Problems and Solutions: A Nanobody Against an Archaeal Phosphatase

The target is a phosphotyrosine protein phosphatase from Archaea, an enzyme that removes phosphate from tyrosine side chains. The binder is a nanobody, a single antibody domain that reaches its target mainly through three loops, CDR1, CDR2 and CDR3. Structures and outcomes alike are computed, not measured: each verdict on binding is a prediction drawn from a modelled interface.

Target sequence: MKLLFVCTANSDRSPTAEEVFKDKHETKSAGIFERSNTVLTRALIKWADKIFCMQEVHKEVALEIEPNAVDKIIVLGIEDIYSRGDPILIKELKKKVGKYLDLE

Starting nanobody sequence: DVQLVESGGGVVQPGGSLRLSCVASGYTSSIVIIGWYRQAPGKEREKVAHIVLGTLLIYADSAKGRFTISRDESKNTVYLQMNSLRPEDTAAYYCRALSARTDRAYWGQGTLVTVSS

Here is the predicted structure of the unmutated complex.
């Protein structure tokens, strides 16, 4: 599957998720700040089969860009309190994302 | 965290023009969506025009071709230029900003636009 992970700055949460799931899936990450390494675009939204947003703000931005994406967005509820690669963040990502990837 | 102050509303005749202003202050670097909603008497609040990620301009169908959203970054101000106004544009107009810092929306007080002959 093609998985897109969205957080605010594209520094910690979304790049960690991109790395965690890249072995079994085609993964990308993006941020919603202008200074992000990869800023969220309509092309990225359309490329994805599923979009995992860390918080509600990321979903709202994605839907303003592409309203038709509503059915493929999941909000994980993962706060901006983790450094990149944090083992606790990785565990949370596997738990919350994994249940949407089962049977696919 | 973010404060928004609207101005520029008033009474105009059909076919007239108004320019609304929204001045943002506080943690404005955290704003990822800013724009305009309106609420007519007895109706639900509706989107009018938004700036997304500083560059993408989104218009409601009712606004396309008549309204223009723009911003002046040096003044932290967002404008709504409203042309060819109709009586159905009569509403309170609100500025809304979405903060990525707080995961919350902030609203201005509103400015009233009345279009009547």
């Amino acid at each position: 599957m093609k998985l897109l992970f969205v957080c605010t700055a594209n520094s910690d949460r979304s790049p960690t998720a991109e790395e965690v799931f890249k072995d079994k899936h085609e993964t990308k990450s993006a941020g919603i700040f202008e200074r992000s390494n990869t800023v969220l675009t309509r092309a990225l939204i359309k490329w994805a089969d599923k979009i995992f947003c860390m918080q509600e703000v990321h979903k709202e931005v994605a839907l303003e860009i592409e309203p038709n994406a509503v059915d493929k967005i999941i909000v994980l509820g993962i706060e901006d309190i983790y450094s990149r690669g944090d083992p606790i963040l990785i565990k949370e990502l596997k738990k919350k994302v994994g249940k949407y990837l089962d049977l696919e | 965290d973010v404060q928004l102050v609207e101005s520029g509303g008033g009474v105009v005749q059909p076919g007239g023009s108004l320019r609304l202003s929204c001045v943002a202050s506080g943690y404005t670097s955290s704003i990822v969506i800013i724009g305009w909603y309106r609420q007519a008497p007895g109706k639900e609040r509706e989107k009018v025009a938004h700036i997304v990620l500083g560059t993408l301009l989104i218009y409601a169908d009712s606004a396309k071709g008549r309204f223009t959203i723009s911003r002046d970054e040096s003044k932290n101000t967002v404008y709504l230029q409203m042309n060819s106004l109709r009586p159905e544009d009569t509403a309170a107009y609100y500025c809304r900003a979405l903060s990525a810092r707080t995961d919350r929306a902030y609203w201005g007080q509103g400015t009233l636009v009345t279009v009547s002959s």

Residues are numbered sequentially along each chain. The chemical problem is a mixed surface. The target offers a greasy patch, with Val57, Val61 and Ile65 on a helix and Ile32, Phe33, Val39 and Leu40 on nearby loops. Acidic residues interrupt it: Glu60 and Glu64 on the helix, Glu34 on a loop. A binder has to cover the grease while coming to terms with the negative charge. In each problem below, a variant is compared with the parent, the best design so far.

1. Problem: In the parent, CDR1 Ile33 lies against the target's Glu60, Val61 and Glu64, and CDR2 Val52 against its Glu64 and Ile65. Does Ile33→Tyr + Val52→Asn weaken or strengthen binding to the target? Solution: It weakens it, by a large predicted margin, and the parent stays. The model finds no trustworthy placement for the variant, so new contacts can't be read. Both mutations add polarity where nonpolar side chains sat, a likely cause, but the pair can't be separated.

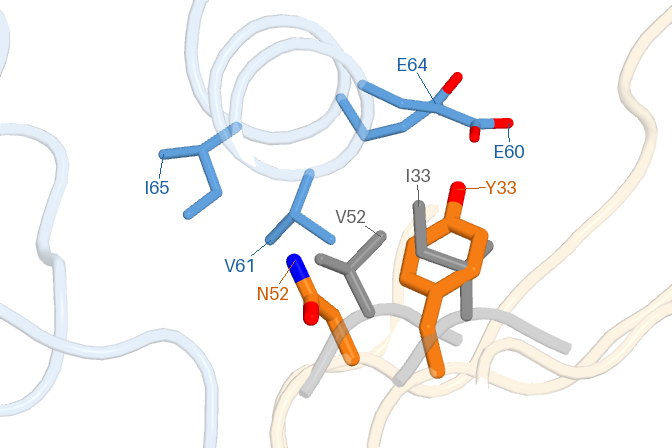
Close-up of Ile33→Tyr + Val52→Asn, with the old side chains in gray, the new ones in orange and the target's Glu60, Val61, Glu64 and Ile65 in blue. Each close-up shows one of several predicted models, with close polar atoms joined by dashes; the text counts only contacts that most of the models share.

2. Problem: CDR1 Val32 touches the target's Ile32, Phe33 and Val61. Would Val32→Pro be a step backward for this binder? Solution: No, a step forward: binding is predicted to improve, and the variant becomes the parent. Pro32 still meets the target's Ile32 and Val61 but not Phe33, and the binder's Ala100 also loses its contact with Phe33. Proline keeps the position compact and nonpolar, yet a shorter contact list doesn't explain a gain.

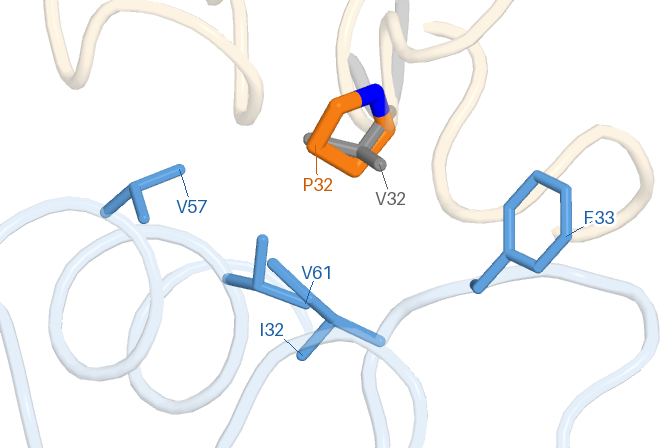
Close-up of Val32→Pro, with the target's Ile32, Phe33, Val57 and Val61.

3. Problem: Ile33 still rests on the target's Glu60, Val61 and Glu64, while CDR2 Ile58 only grazes Glu64. Say whether Ile33→Thr + Ile58→His raises binding. Solution: It doesn't; predicted binding drops sharply, and the parent is kept. Thr33 keeps only a faint touch on the target's Val61, and His58 has no lasting contact. Threonine is smaller and more polar than isoleucine, which probably costs greasy contact, though His58 may share the blame.

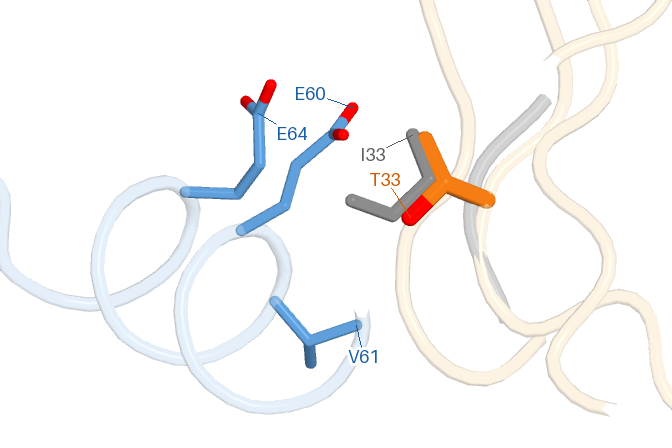
Close-up of Ile33→Thr, with the target's Glu60, Val61 and Glu64.

4. Problem: The parent's Pro32 sits against the target's Ile32 and Val61. Does Pro32→His hurt the binder's binding? Solution: Yes, it is predicted to hurt binding badly, and the parent stands. The variant has no reliable modelled pose, so what His32 would touch is unknown. Histidine is larger and more polar than proline, so it may suit this greasy spot poorly.

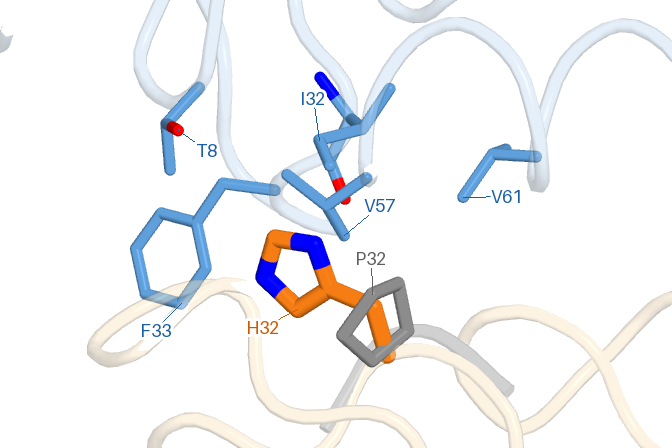
Close-up of Pro32→His, the variant laid onto the earlier design's pose, with the target's Thr8, Ile32, Phe33, Val57 and Val61.

5. Problem: CDR2 Gly54 makes a hydrogen bond to the target's Glu34 through its own backbone, and CDR3 Leu98 lies on the target's Val57 and Glu60. Thinking about Gly54→Leu + Leu98→Pro for the binder: worth it? Solution: Probably not; binding is predicted to fall a long way, so the parent remains. The modelled pose is too uncertain to show replacement contacts. Leucine adds bulk at 54 and proline trims it at 98; either change could matter, and this variant can't say which.

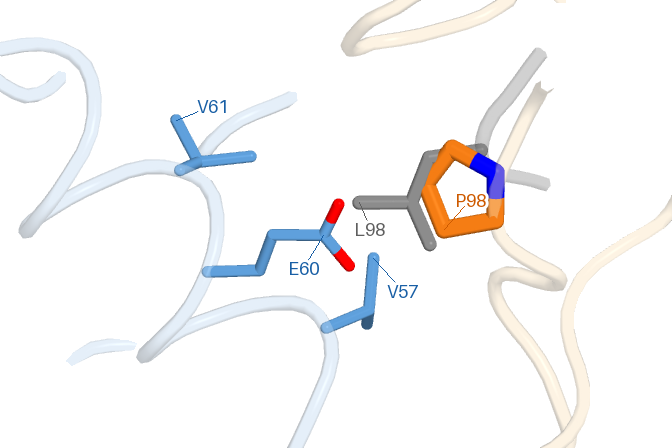
Close-up of Leu98→Pro, with the target's Val57, Glu60 and Val61.

6. Problem: CDR1 Ser29 just brushes the target's Phe33, and Ile33 covers Glu60, Val61 and Glu64. Is the Ser29→Asn + Ile33→Phe variant predicted to bind the target more strongly? Solution: No, it appears to bind more weakly, and the parent is retained. Phe33 of the binder touches only the target's Glu64, and Asn29 has no steady partner. The binder's Asp103 picks up the target's Gln55, evidently without making up the difference. Phenylalanine is nonpolar but bulkier than isoleucine, so size may be the trouble at 33, if Asn29 isn't.

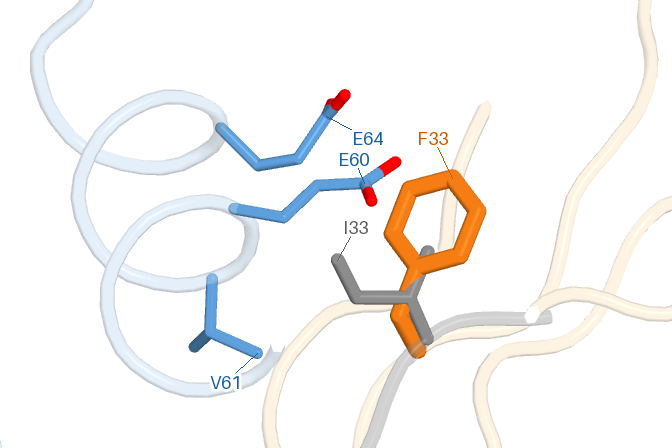
Close-up of Ile33→Phe, with the target's Glu60, Val61 and Glu64.

7. Problem: Ile58 grazes the target's Glu64. CDR3 Asp103 lies against the target's Val57, and its side chain hydrogen-bonds to that residue's backbone. Does Ile58→Asp + Asp103→Thr weaken or strengthen binding? Solution: It weakens it, according to the prediction, and the parent holds. Asp58 puts a negative charge near the target's negative Glu64, a plausible source of repulsion. Thr103 keeps the Val57 contact but not the hydrogen bond. New touches from the binder's Ser30 to Phe33 and Ala100 to Ile32 don't rescue the pair, whose separate effects remain unknown.

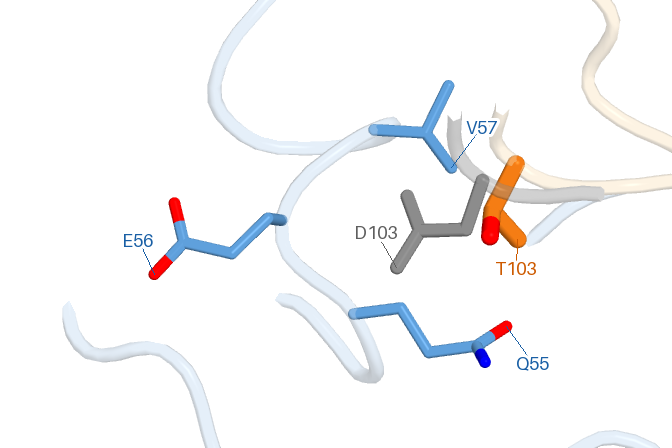
Close-up of Asp103→Thr, with the target's Gln55, Glu56 and Val57.

8. Problem: Ser29 makes only a light touch on the target's Phe33. Would Ser29→Phe be a step backward for this binder? Solution: No, more like standing still: predicted binding is about the same, and the parent is not replaced. Phe29 also brushes Phe33 only lightly. A large aromatic ring brings little if it doesn't settle on the target, which probably explains the flat result.

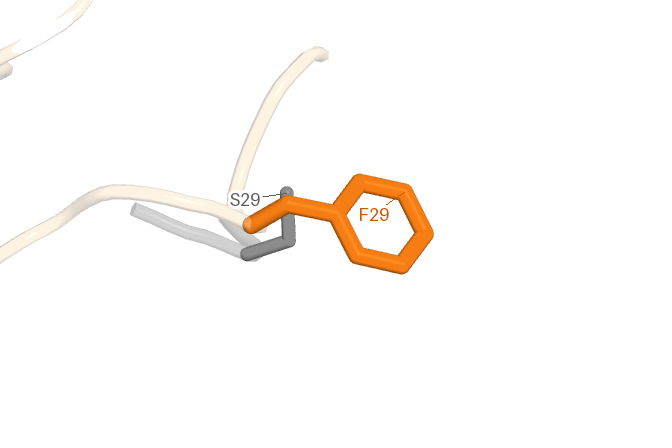
Close-up of Ser29→Phe, where no target residue is close enough to be drawn.

9. Problem: CDR2 Leu53 nestles against the target's Ile32 and Val61, while Asp103 holds Val57 by contact and hydrogen bond. Say whether Leu53→Trp + Asp103→Ile raises binding. Solution: It doesn't; it lowers it greatly in the prediction, and the parent continues. No dependable pose emerges, so the new contacts are unknown. Tryptophan is much bulkier than leucine, and isoleucine can't supply aspartate's side-chain hydrogen bond. Either may be at fault.

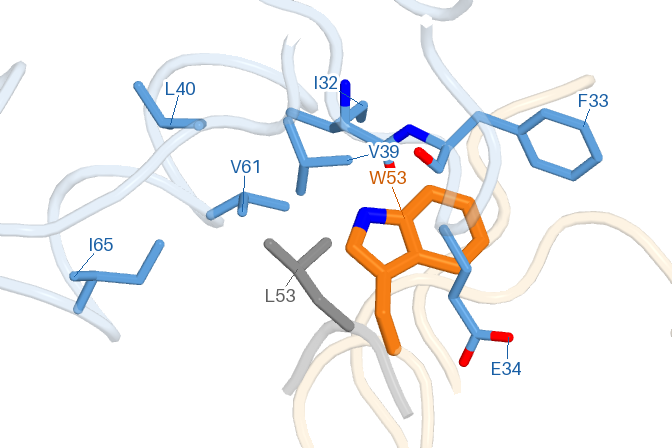
Close-up of Leu53→Trp, the variant laid onto the earlier design's pose, with the target's Ile32, Phe33, Glu34, Val39, Leu40, Val61 and Ile65.

10. Problem: Leu53 again covers the target's Ile32 and Val61, and this time it changes alone. Does Leu53→Gly hurt the binder's binding? Solution: Yes, binding is predicted to worsen, and the parent stays in place. Gly53 only skims the target's Ile32 and Glu34, and the binder's Ile33 loses Glu64. Pro32 gains Phe33 and Val57, and Asp103 gains a hydrogen bond to the backbone of Glu56, but these don't compensate. Glycine has no side chain to cover grease, the likely reason for the loss.

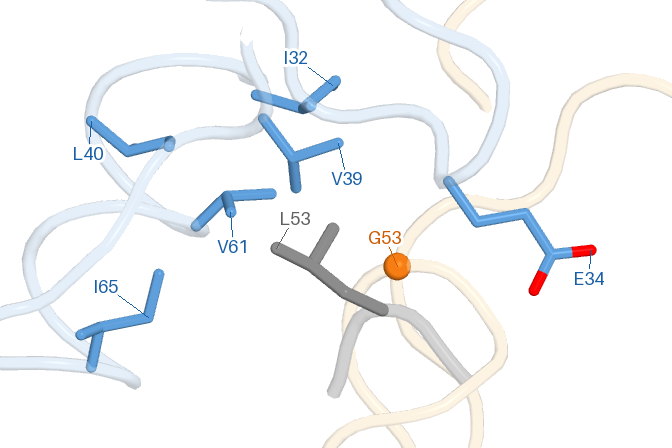
Close-up of Leu53→Gly, with the target's Ile32, Glu34, Val39, Leu40, Val61 and Ile65.

11. Problem: CDR3 Arg96 forms a salt bridge with the target's Glu60. Thinking about Arg96→Ser: worth it? Solution: Probably not; binding is predicted to fall, and the parent is kept. Ser96 finds no steady partner, and the binder's Ile33 also lets go of Glu60, although Leu53 gains Leu40. Serine is short and uncharged, so Glu60 probably loses its positive partner.

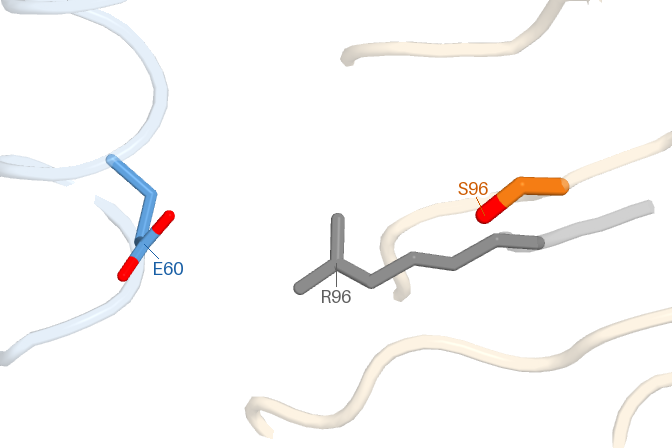
Close-up of Arg96→Ser, with the target's Glu60.

12. Problem: Pro32 occupies its place beside the target's Ile32 and Val61. Is the Pro32→Trp variant predicted to bind the target more strongly? Solution: No, it appears to bind much more weakly, and the parent survives. The model offers no firm pose from which to read contacts. Tryptophan is nonpolar enough for the patch but far larger than proline, so bulk is the likely objection.

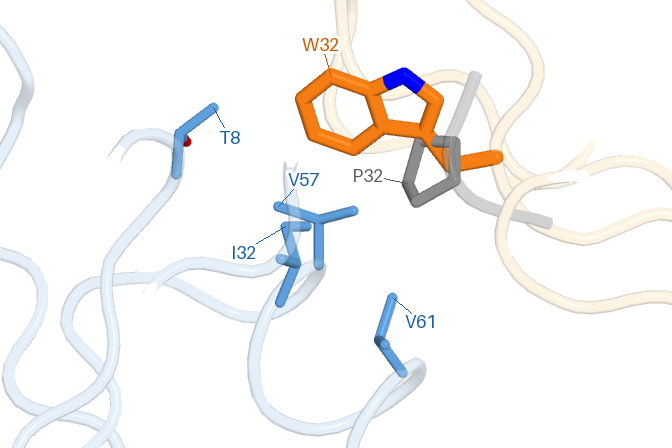
Close-up of Pro32→Trp, with the target's Thr8, Ile32, Val57 and Val61.

13. Problem: Leu53 meets the target's Ile32 and Val61; Leu98 meets its Val57 and Glu60. Does Leu53→Asp + Leu98→Phe weaken or strengthen binding? Solution: It weakens it, the model predicts, and the parent remains. Asp53 touches Phe33 and hydrogen-bonds to the backbone of Glu34, but its negative charge sits close to that acidic residue. Phe98 keeps Val57 and Glu60 and adds Glu56. Elsewhere, Pro32 loses Val61 and Leu56 loses Ile65. Charge repulsion at 53 is a reasonable suspect, though the pair is not separated.

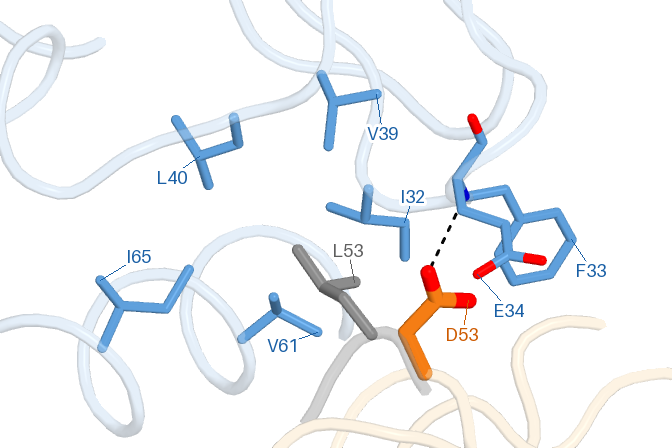
Close-up of Leu53→Asp, with the target's Ile32, Phe33, Glu34, Val39, Leu40, Val61 and Ile65.

14. Problem: CDR1 Thr28 has no steady contact with the target. Would Thr28→Ile be a step backward for this binder? Solution: No, a step forward: predicted binding improves, and this variant is the new parent. Ile28 doesn't touch the target either. The one new contact is made by the binder's Leu53, which reaches the target's Leu40. The effect may be indirect, but the contacts don't show how.

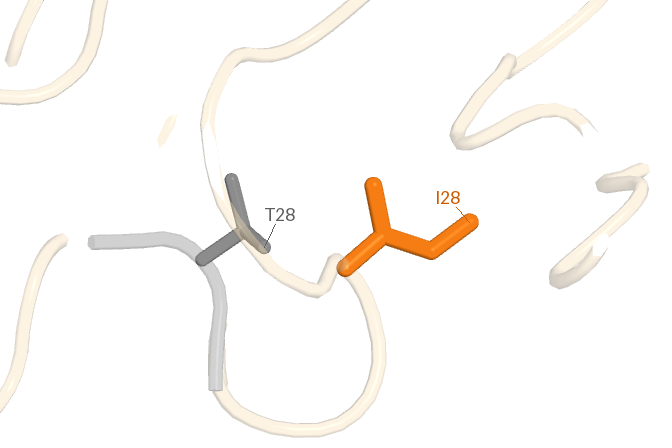
Close-up of Thr28→Ile, the old binder laid onto the new pose, where no target residue is close enough to be drawn.

15. Problem: CDR2 Leu56 rests on the target's Ile65. Say whether Leu56→Ile raises binding. Solution: It doesn't; predicted binding is flat, and the parent is unchanged. Ile56 rests on Ile65 as before. The two side chains are equal in size and equally nonpolar, which fits the even result.

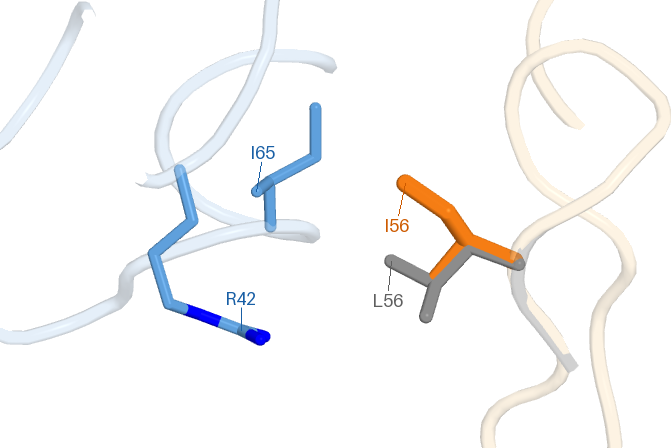
Close-up of Leu56→Ile, with the target's Arg42 and Ile65.

16. Problem: Ser29 now barely reaches the target's Glu34, and Asp103 still has both its contact with Val57 and its hydrogen bond to that residue's backbone. Does Ser29→Phe + Asp103→Asn hurt the binder's binding? Solution: No, it is predicted to help, and the variant becomes the parent. Phe29 now lies on the target's Glu34 and Arg35, with a backbone-to-backbone hydrogen bond to Glu34. Tyr27 and Ser30 of the binder both gain Phe33. Asn103 keeps Val57 but drops the hydrogen bond. Asparagine also removes a negative charge facing an acidic target, which may help, but the gain belongs to the pair.

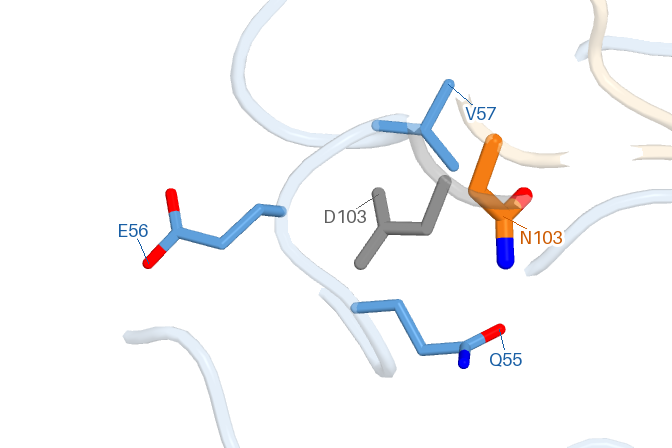
Close-up of Asp103→Asn, with the target's Gln55, Glu56 and Val57.

17. Problem: CDR3 Ala100 sits against the target's Ile32. Thinking about Ala100→Asp: worth it? Solution: Probably not; a large fall in binding is predicted, and the parent is retained. Asp100 contacts the target's Thr8 instead of Ile32. The binder's Tyr27 loses Phe33, and Phe29 loses its hold on Glu34. A charged side chain is a poor match for a greasy neighbor, the likeliest reason.

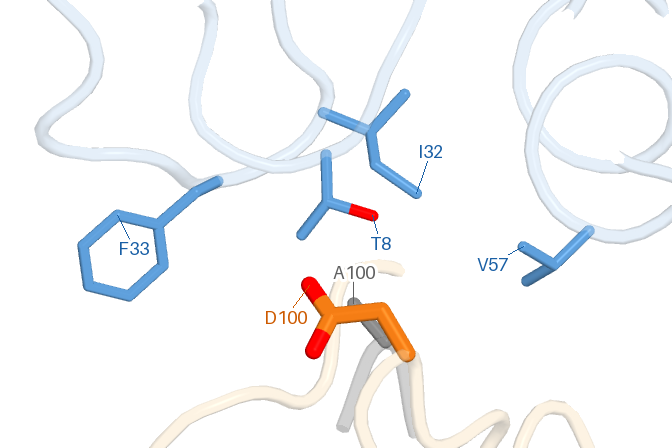
Close-up of Ala100→Asp, with the target's Thr8, Ile32, Phe33 and Val57.

18. Problem: CDR2 His50 hydrogen-bonds to the target's Glu64. Is the His50→Ala variant predicted to bind the target more strongly? Solution: No, it appears comparable, and the parent is not replaced. Ala50 merely brushes Glu64. Alanine can't make a side-chain hydrogen bond, so that bond probably contributes little here.

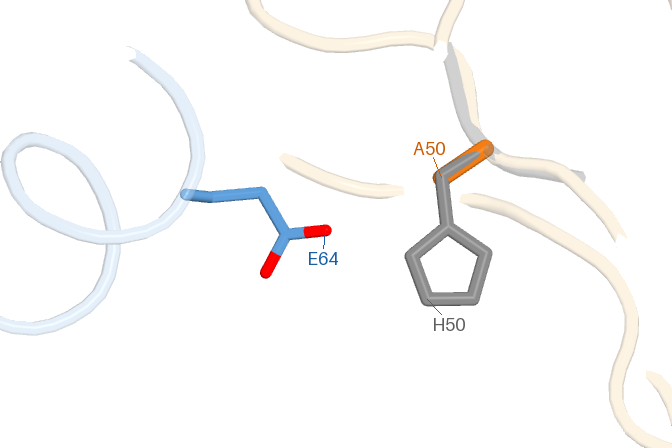
Close-up of His50→Ala, with the target's Glu64.

19. Problem: Gly54 now lightly touches the target's Glu34. Does Gly54→Asn weaken or strengthen binding? Solution: It weakens it, by prediction, and the parent stands. Asn54 gains a hydrogen bond with Glu34, but Phe29 loses both its hydrogen bond and its contact there, and Tyr27 loses Phe33. Asparagine is larger than glycine and may crowd its neighbors, making the new bond a poor trade.

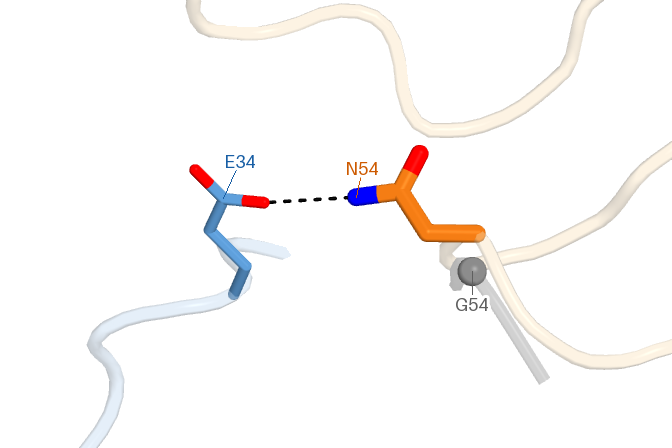
Close-up of Gly54→Asn, with the target's Glu34.

The best design overall is the parent from problem 16, which carries Val32→Pro, Thr28→Ile, Ser29→Phe and Asp103→Asn. Its binding is predicted to be far better than that of the starting nanobody.

Final nanobody sequence: DVQLVESGGGVVQPGGSLRLSCVASGYIFSIPIIGWYRQAPGKEREKVAHIVLGTLLIYADSAKGRFTISRDESKNTVYLQMNSLRPEDTAAYYCRALSARTNRAYWGQGTLVTVSS

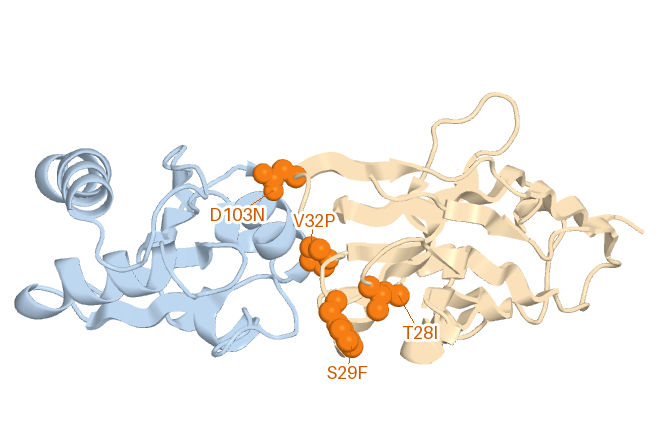
The whole final complex, with the target in pale blue, the binder in pale orange and the side chains that differ from the start as orange spheres.

What does this target want from a binder? The predictions favor compact, nonpolar side chains over the greasy patch. Position 32 is the clearest case: proline is preferred to valine, while histidine and tryptophan each fail alone. Leucine suits 53, where glycine alone costs binding and tryptophan and aspartate fail in company. Alanine suits 100, where aspartate fails alone. Isoleucine at 33 outlasts tyrosine, threonine and phenylalanine, though each was tested alongside another mutation.

Against the acidic residues, the predictions favor positive charge. Arg96 pairs with Glu60, and losing it costs binding. Lys47 and Arg71 pair with Glu64 and Glu34 in the final model, but neither was tested. New acidic side chains near these glutamates are best avoided, with some doubt, since Asp53 and Asp58 both arrived with partners.

Some positions are forgiving: 56 accepts leucine or isoleucine, and 50 accepts histidine or alanine. Position 54 favors glycine over asparagine. Isoleucine at 28 helps without touching the target. Phenylalanine at 29 is neutral in one parent and part of a gain in a later one, together with asparagine at 103, so neither can claim that gain alone. A new hydrogen bond is no guarantee of better binding if it costs the contacts around it.